# Antibody Fv replacements against a UPF0033 domain protein

The target was a UPF0033 domain-containing protein from Alphaproteobacteria.

Target sequence (residues cited without a prefix): MKNKNSEPKYFLDITKEVCPITFVRVRLQIEKMSPNEILEVLLQGEEPMSSILSSVEELGHTILSVDLDPPSDKVSPPIYRALIKSQAKGKDN

Starting Fv (heavy chain H: and light chain L:, each numbered sequentially): VH: QVQLQQSGPELVKPGASVKISCKASGYYFGIYFISWVKQRPGEGPEWIGRILPLNGSTSSTGKFKDKATLTADKSSNTAYIHLSSLTSEDSAVYFCARNTGPTPLGYWGQGTTLTVSS VL: DIQMTQSPASLSASVGEAVTITCRLSENVGSYVAWYQQKQGKSPQLLVYRASNLAEGVPSRFSGSGSGTQFSLKINSLQPEDFGTYYCQHSEDIPATFGGGTKLEIK

Predicted starting complex, target first:
């Protein structure tokens, strides 16, 4: 039976981090997740977010959505919110 | 106001290729998926695939893997579908559509009619 | 691939009646089914997402229900503008498969 869940179970705020720490933290968090669990990630900047999303896709995970952080219209560069669904192979956590 | 404006109707010969455009306005183009949907006359919609313009990521059904190529140009806020090796089976209306936040396909283009005729 | 069976294929009803359209899926999809209305010559319009949530601007006579493998769209007190074709769609993951449709004709 497949359990479909669009609500994030895990949250990672890396808006104050820089590459490569940002990707390391995202990868380590996803590696601890069970398949079909969802991670919400906050990250500042378009290019860093684009890079992270490409990297998690290369690892086989699915991007569900990307949005701007609605409470902070005055933040520059913008904060992006991504939902990433784990497709981790052979691991149950 | 979110709008998706598609290019006009196409009449092409078998074996040709065509590129259909979908120009987006009224939102941040880069961060929302654009899906493409095929609908033949008298039939239901058929999902082709989607693209995330932010990083160029695409996903499509196996049926369309060798038929359709999805691209996006962030500088012009335009998504494209390139259809190759056209046959009469490719004659259809093609729609672009965008998610509404957590919802599926909440915003639709007006459709582009493709006619493949010998 | 998830098989989606939509029923009935067509349906005729009078203004003021209630109708129910059903979508059955070969696998459990939780609540990730959407419903669309399509008028002839127009693009589809989203009515319901995640089984039971009405899209913005959709009249309250529309309601969605279901979970798992069976989902329904109900239209209470049909209006003349409700004629057209209705589609369900599995919408959480790829491929985002559509049902075969239900044509609703108003007497």
């Amino acid at each position: 039976m497949k359990n479909k869940n669009s609500e994030p179970k895990y949250f990672l705020d890396i808006t104050k981090e820089v590459c490569p720490i940002t990707f390391v933290r995202v990868r380590l968090q996803i590696e601890k997740m069970s398949p079909n669990e969802i991670l919400e990630v906050l990250l500042q900047g378009e290019e860093p977010m684009s890079s992270i999303l490409s990297s998690v896709e290369e690892l086989g995970h699915t991007i569900l959505s990307v949005d701007l952080d609605p409470p902070s219209d005055k933040v520059s560069p913008p904060i992006y919110r991504a939902l990433i669904k784990s497709q981790a192979k052979g691991k149950d956590n | 106001q979110v709008q998706l404006q598609q290019s006009g109707p196409e009449l092409v010969k078998p074996g040709a290729s065509v590129k259909i455009s979908c120009k987006a306005s009224g939102y941040y183009f880069g961060i929302y998926f654009i899906s493409w949907v095929k609908q033949r006359p008298g039939e239901g919609p058929e999902w082709i695939g989607r693209i995330l313009p932010l990083n160029g990521s695409t996903s499509s059904t196996g049926k369309f893997k060798d038929k359709a190529t999805l691209t996006a140009d962030k500088s012009s806020n335009t998504a494209y579908i390139h259809l190759s090796s056209l046959t009469s089976e490719d004659s259809a209306v093609y729609f672009c559509a965008r998610n509404t936040g957590p919802t599926p396909l909440g915003y639709w283009g007006q459709g582009t009619t493709l006619t493949v005729s010998s | 691939d998830i098989q989606m069976t939509q029923s009935p294929a067509s349906l005729s009803a009078s203004v003021g009646e209630a109708v129910t359209i059903t979508c059955r899926l070969s696998e459990n999809v939780g609540s990730y089914v959407a419903w669309y209305q399509q008028k002839q010559g127009k693009s589809p319009q989203l009515l319901v997402y995640r089984a039971s949530n009405l899209a913005e601007g959709v009249p309250s006579r529309f309601s969605g229900s279901g979970s798992g493998t069976q989902f329904s769209l109900k239209i209470n007190s049909l209006q003349p503008e409700d004629f057209g074709t209705y589609y369900c769609q599995h919408s959480e993951d790829i491929p985002a498969t559509f049902g075969g449709g239900t044509k609703l004709e108003i007497k």

All structures and binding outcomes here came from computation, not from experiment.

## Round 1: H:F33->P, L:E92->R

H:F33 originally rested against I63, and L:E92 formed a salt bridge with K85. Proline and arginine at these positions were predicted to impair binding severely. No reliable pose emerged; plausibly the pair removed a hydrophobic contact while setting a positive charge against K85.

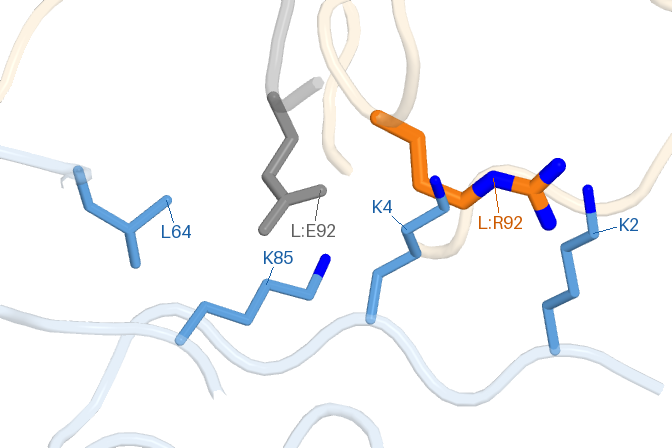
L:E92->R overlaid on the earlier pose near L64 and K85, with the old side chain gray, the new one orange and target residues blue. In every panel, a dashed line is a polar contact in that particular model; the text counts only contacts that most of the models share.

## Round 2: H:L52->F, H:S57->A, L:Y32->D, L:R50->K

H:L52 contacted I63, H:S57 hydrogen-bonded to E57, and L:Y32 engaged K4 and S6; L:R50 had no stable partner. Computed binding went down. The Fv adopted a different pose, with H:F52 against L68 and Y80 and the other new residues making no lasting contact. Losing the hydrogen bonds may have contributed.

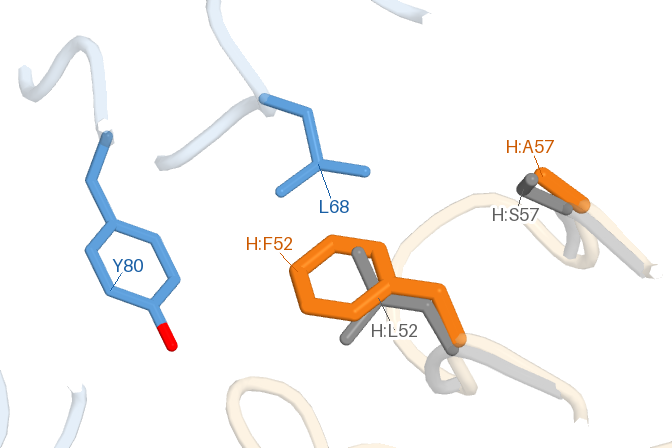
H:L52->F and H:S57->A, with L68 and Y80 drawn and the old binder overlaid on the new pose.

## Round 3: H:Y28->L, H:F33->R, H:N55->D, L:Y32->F

H:Y28 hydrogen-bonded to E46 and Y80, H:N55 to S54 and E57, and L:Y32 to S6, while H:F33 lay against I63. The modelled interface deteriorated sharply, leaving no dependable pose. Aspartate near the acidic E57 and arginine against the nonpolar I63 were both possible causes.

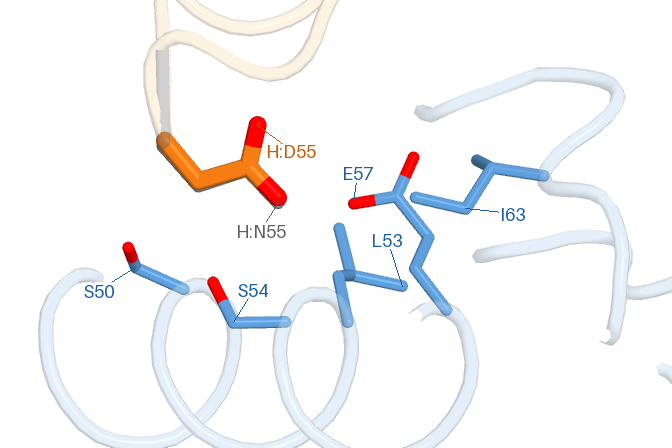
H:N55->D overlaid on the earlier pose near S50, S54 and E57.

## Round 4: H:Y28->I, H:I31->M, L:E27->D

Besides its hydrogen bonds, H:Y28 leaned on L68 and Y80. H:I31 touched V66, D67 and Y80, and L:E27 had no regular contact. These replacements were predicted to diminish binding, so the starting Fv remained the current lead. The pose was uncertain, perhaps because isoleucine lacked the tyrosine's ring and hydroxyl.

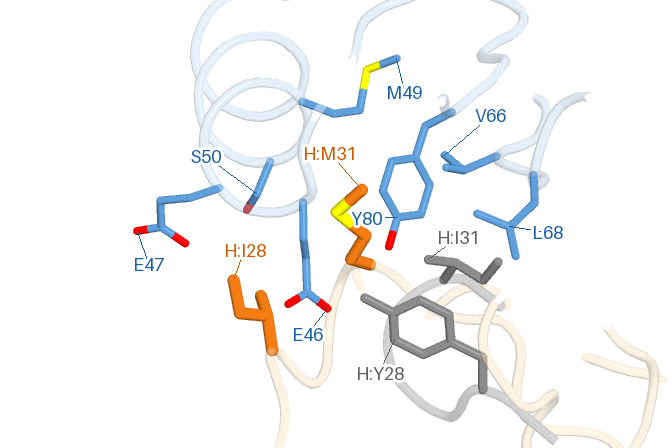
H:I31->M and H:Y28->I beside E46, V66, L68 and Y80.

## Round 5: H:N55->L, L:E92->D

H:N55, in CDR-H2, touched S50 and hydrogen-bonded to S54 and E57, while L:E92 paired with K85. Computed binding went up, and this variant became the current lead.

H:L55 settled against the helical residues L53 and S54, whereas L:D92 only grazed L64. H:L54 gained M49 and H:Y32 gained packing against D67, although H:Y28 lost its L68 contact and its hydrogen bond to Y80. Nonpolar packing on the helix probably outweighed the polar contacts given up.

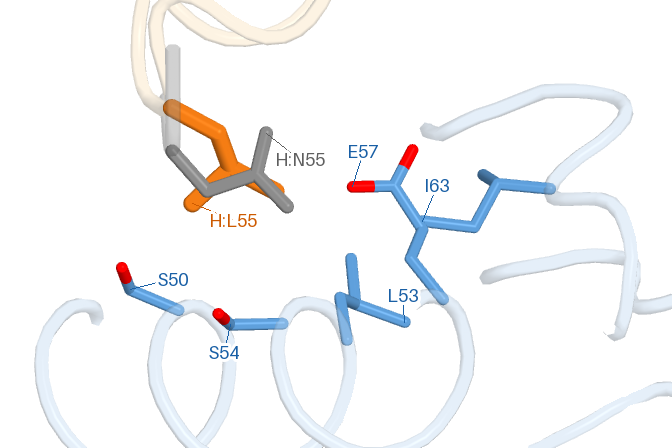
H:N55->L beside S50, L53, S54 and E57.

## Round 6: H:G30->K, H:Y32->K, L:Y32->I

In CDR-H1, H:G30 had no stable partner and H:Y32 hydrogen-bonded to D67. L:Y32 bonded to the S6 backbone. Together the replacements were predicted to boost binding, and all were carried forward.

H:K30 formed a salt bridge with E46, and H:K32 formed another with D67 while hydrogen-bonding to the V66 backbone. L:I32 retained only packing against S6. Matching two target acids with lysines was the likeliest benefit, though neither lysine was introduced alone.

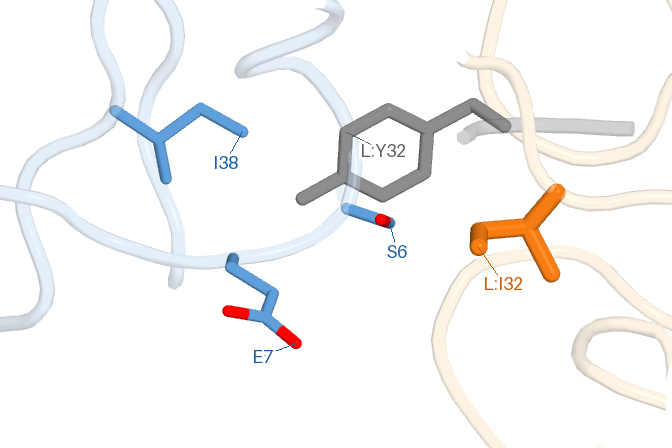
L:Y32->I beside S6, E7 and I38.

## Round 7: H:L54->Y, L:N28->D, L:G30->V

H:L54 nestled against E46, M49 and S50, the L:G30 backbone bonded to N3, and L:N28 made no lasting contact. The modelled interface deteriorated. H:Y54 kept the packing and added hydrogen bonds to E46, L:V30 touched N5, and the L:D92 backbone bonded to K85. However, H:Y28 lost its bond to E46, suggesting that the two tyrosines competed for it.

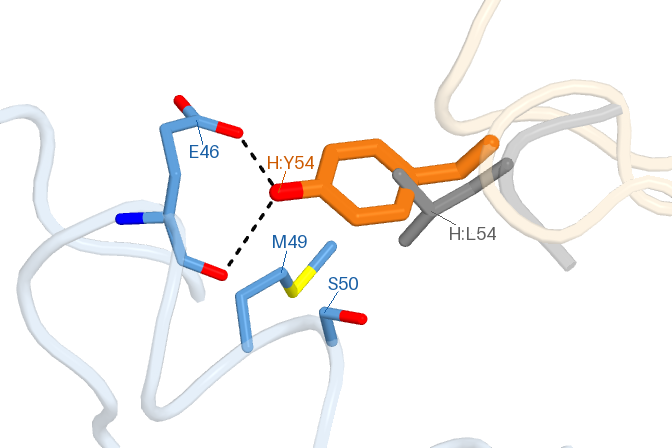
H:L54->Y beside E46, M49 and S50.

## Round 8: H:Y28->F, H:K32->Y, L:D92->E

H:Y28 bonded to E46, H:K32 held V66 and D67, and L:D92 brushed S6 and L64. The set was predicted to impair binding. In a shifted pose, both new rings merely skimmed the target, L:E92 found no partner, and L:D93 lost its salt bridge with K85. Removing the hydroxyl and the positive charge likely loosened CDR-H1.

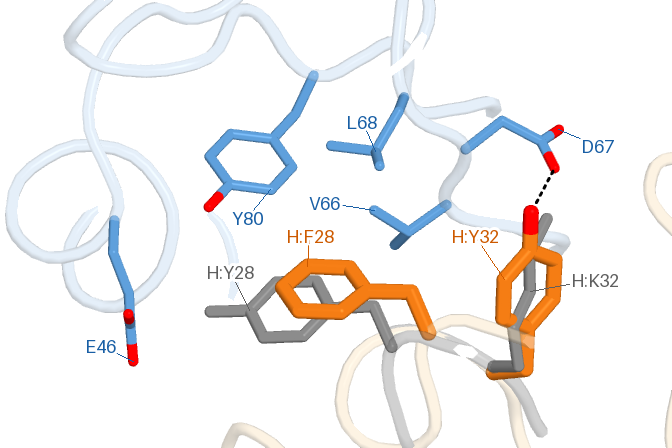
H:Y28->F and H:K32->Y beside E46, V66, D67 and Y80.

## Round 9: H:L54->Q, H:L55->Y

Between them, the two leucines covered E46, M49, S50, L53 and S54. With glutamine and tyrosine in their place, computed binding went down steeply. The Fv could not be placed reliably, suggesting that this helical surface suited aliphatic side chains better than more polar or bulkier ones.

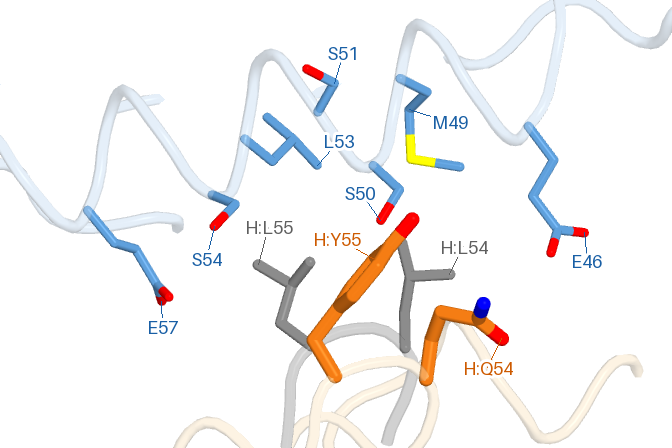
H:L55->Y and H:L54->Q overlaid on the earlier pose near M49, S50, L53 and S54.

## Round 10: H:I31->P, H:L54->R, L:R50->E, L:D93->P

H:I31 contacted V66, D67 and Y80, H:L54 lay on the helix, L:R50 grazed S6, and L:D93 paired with K85. This combination was predicted to diminish binding greatly and gave no trustworthy pose. The prolines may have distorted their loops, but the accompanying charge changes obscured the cause.

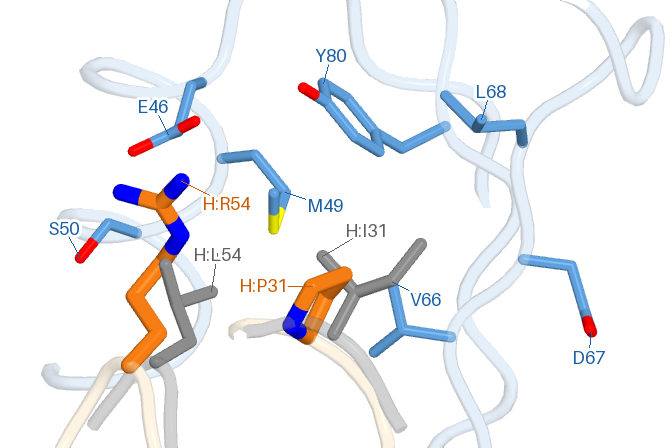
H:L54->R and H:I31->P overlaid on the earlier pose near E46, M49, V66 and Y80.

## Round 11: H:I34->M, H:T100->S, H:G101->R, L:I94->V

H:G101, in CDR-H3, only brushed S65, as L:I94 did T62. H:I34 and H:T100 had no stable partners. The modelled interface improved, making this the current lead.

H:R101 stretched across the strand residues L64, S65 and L83 and hydrogen-bonded to the S6 backbone, while H:K30 added packing against E46. The other new residues made no lasting contact, so arginine covering unused surface was the probable explanation, although indirect effects remained possible.

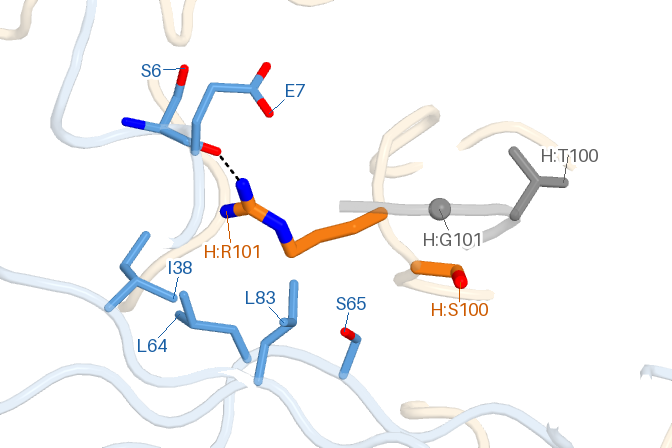
H:G101->R and H:T100->S with S6, L64, S65 and L83.

## Round 12: H:K32->F, H:L105->F, L:S91->Y

Of the old residues, only H:K32 engaged the target, through D67 and the V66 backbone. Computed binding went down. H:F32 scarcely reached D67 and the other rings gained no contacts, so the lysine's lost polar bonds apparently went uncompensated.

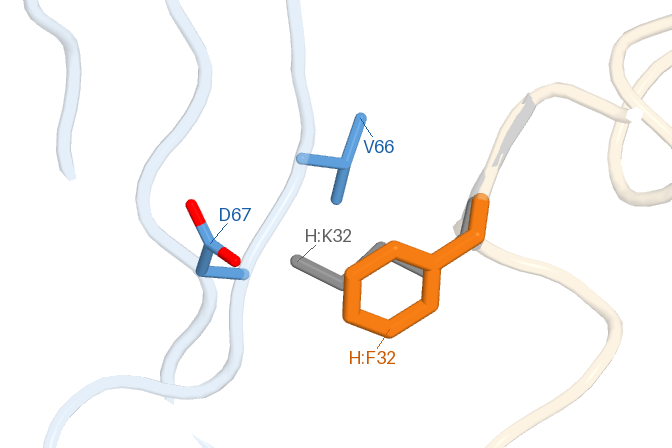
H:K32->F beside V66 and D67.

## Round 13: H:K30->F, H:K32->E, H:L54->I, L:D92->Y

The lysines paired with E46 and D67, H:L54 sat on the helix, and L:D92 grazed L64. The modelled interface deteriorated drastically, with no credible pose. Removing both salt bridges and placing an acid near D67 offered a likely explanation.

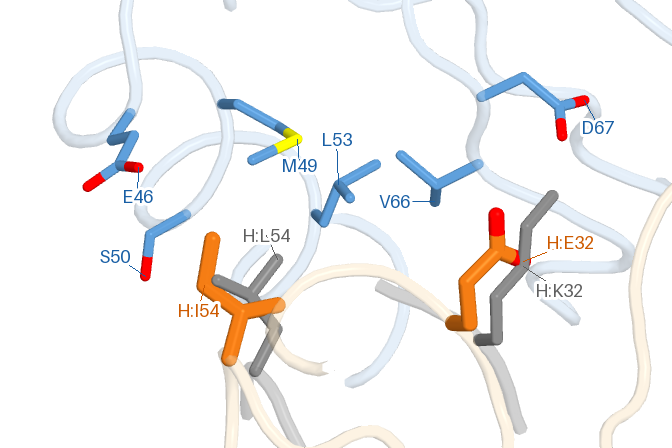
H:L54->I and H:K32->E with E46, M49, S50 and D67.

## Round 14: H:K32->F, L:V33->L, L:A96->L

H:K32 held V66 and D67, while neither light-chain residue had a regular target contact. The replacements were predicted to impair binding severely. H:F32 again only skimmed D67, and the leucines found no partners. The contacts did not explain why the loss exceeded that of round 12.

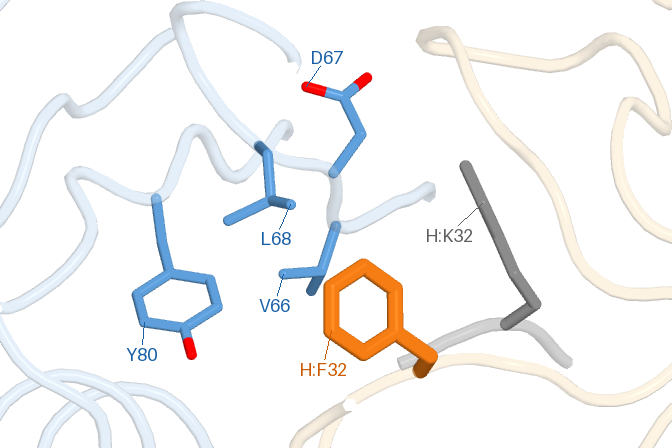
H:K32->F beside V66, D67, L68 and Y80.

## Round 15: H:F33->T, H:L54->F, H:L55->N, L:I32->Y

H:F33 covered I63, both leucines lay along the helix, and L:I32 lightly touched N3 and S6. Computed binding went far down, and no pose was dependable. Disrupted hydrophobic packing on both strand and helix may have been responsible.

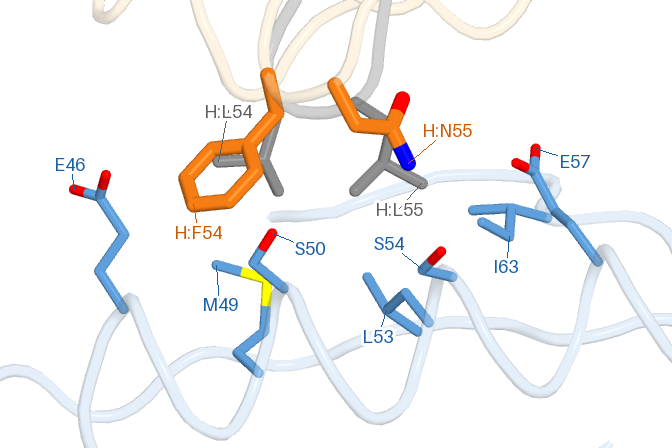
H:L54->F and H:L55->N overlaid on the earlier pose near M49, S50, L53 and S54.

## Round 16: H:Y28->E, H:L55->F, H:R101->F, L:R50->K

H:Y28 engaged E46, L68 and Y80, and H:L55 touched S50, L53 and S54. Both arginines bonded to the S6 backbone, with H:R101 also covering L64, S65 and L83. The set was predicted to diminish binding sharply.

H:E28 kept only L68, and both backbone bonds disappeared, although the phenylalanines still packed and L:K50 paired with E7. The lost hydrogen bonds and a new acid near E46 probably dominated.

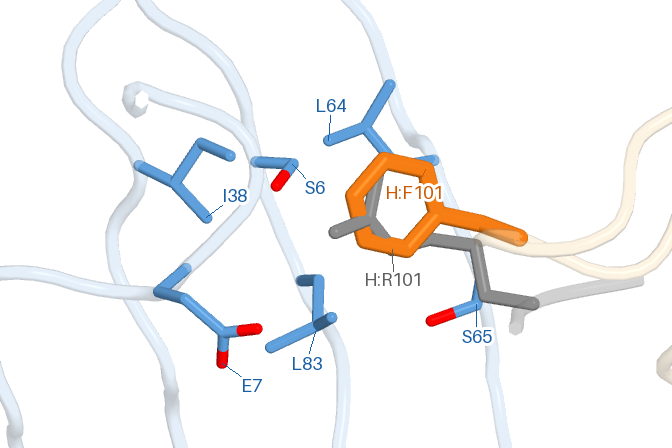
H:R101->F beside S6, L64, S65 and L83.

## The final design

The round 11 variant was the best overall. It carried the replacements from rounds 5, 6 and 11, which together were predicted to improve binding greatly over the start, and its interface was modelled with confidence.

Final Fv: VH: QVQLQQSGPELVKPGASVKISCKASGYYFKIKFMSWVKQRPGEGPEWIGRILPLLGSTSSTGKFKDKATLTADKSSNTAYIHLSSLTSEDSAVYFCARNSRPTPLGYWGQGTTLTVSS VL: DIQMTQSPASLSASVGEAVTITCRLSENVGSIVAWYQQKQGKSPQLLVYRASNLAEGVPSRFSGSGSGTQFSLKINSLQPEDFGTYYCQHSDDVPATFGGGTKLEIK

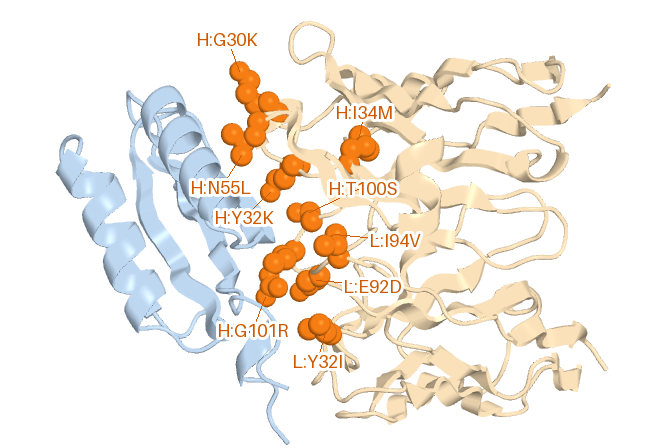
The whole final complex, with the target pale blue, the binder pale orange and side chains that differ from the start as orange spheres.

## What the predictions favored

Because replacements always came in groups, these preferences remained inferences. In CDR-H1, the predictions favored lysines at H:30 and H:32, facing E46 and D67, and a tyrosine at H:28 hydrogen-bonding to E46 and Y80. Nonpolar H:I31 and H:F33 covered the strand at V66 and I63.

The helix was best matched by leucines at H:54 and H:55, with H:S57 bonding to E57. Arginine at H:101 supplied both length to cover L64 and L83 and a donor for the S6 backbone. On the light chain, L:R50 also bonded to S6, and acidic L:D93 paired with K85.

The predictions disfavored sets that put aromatic or acidic residues at H:32, replaced H:Y28, H:F33 or H:L54, placed polar or aromatic residues at H:55, or introduced prolines into contacting loops.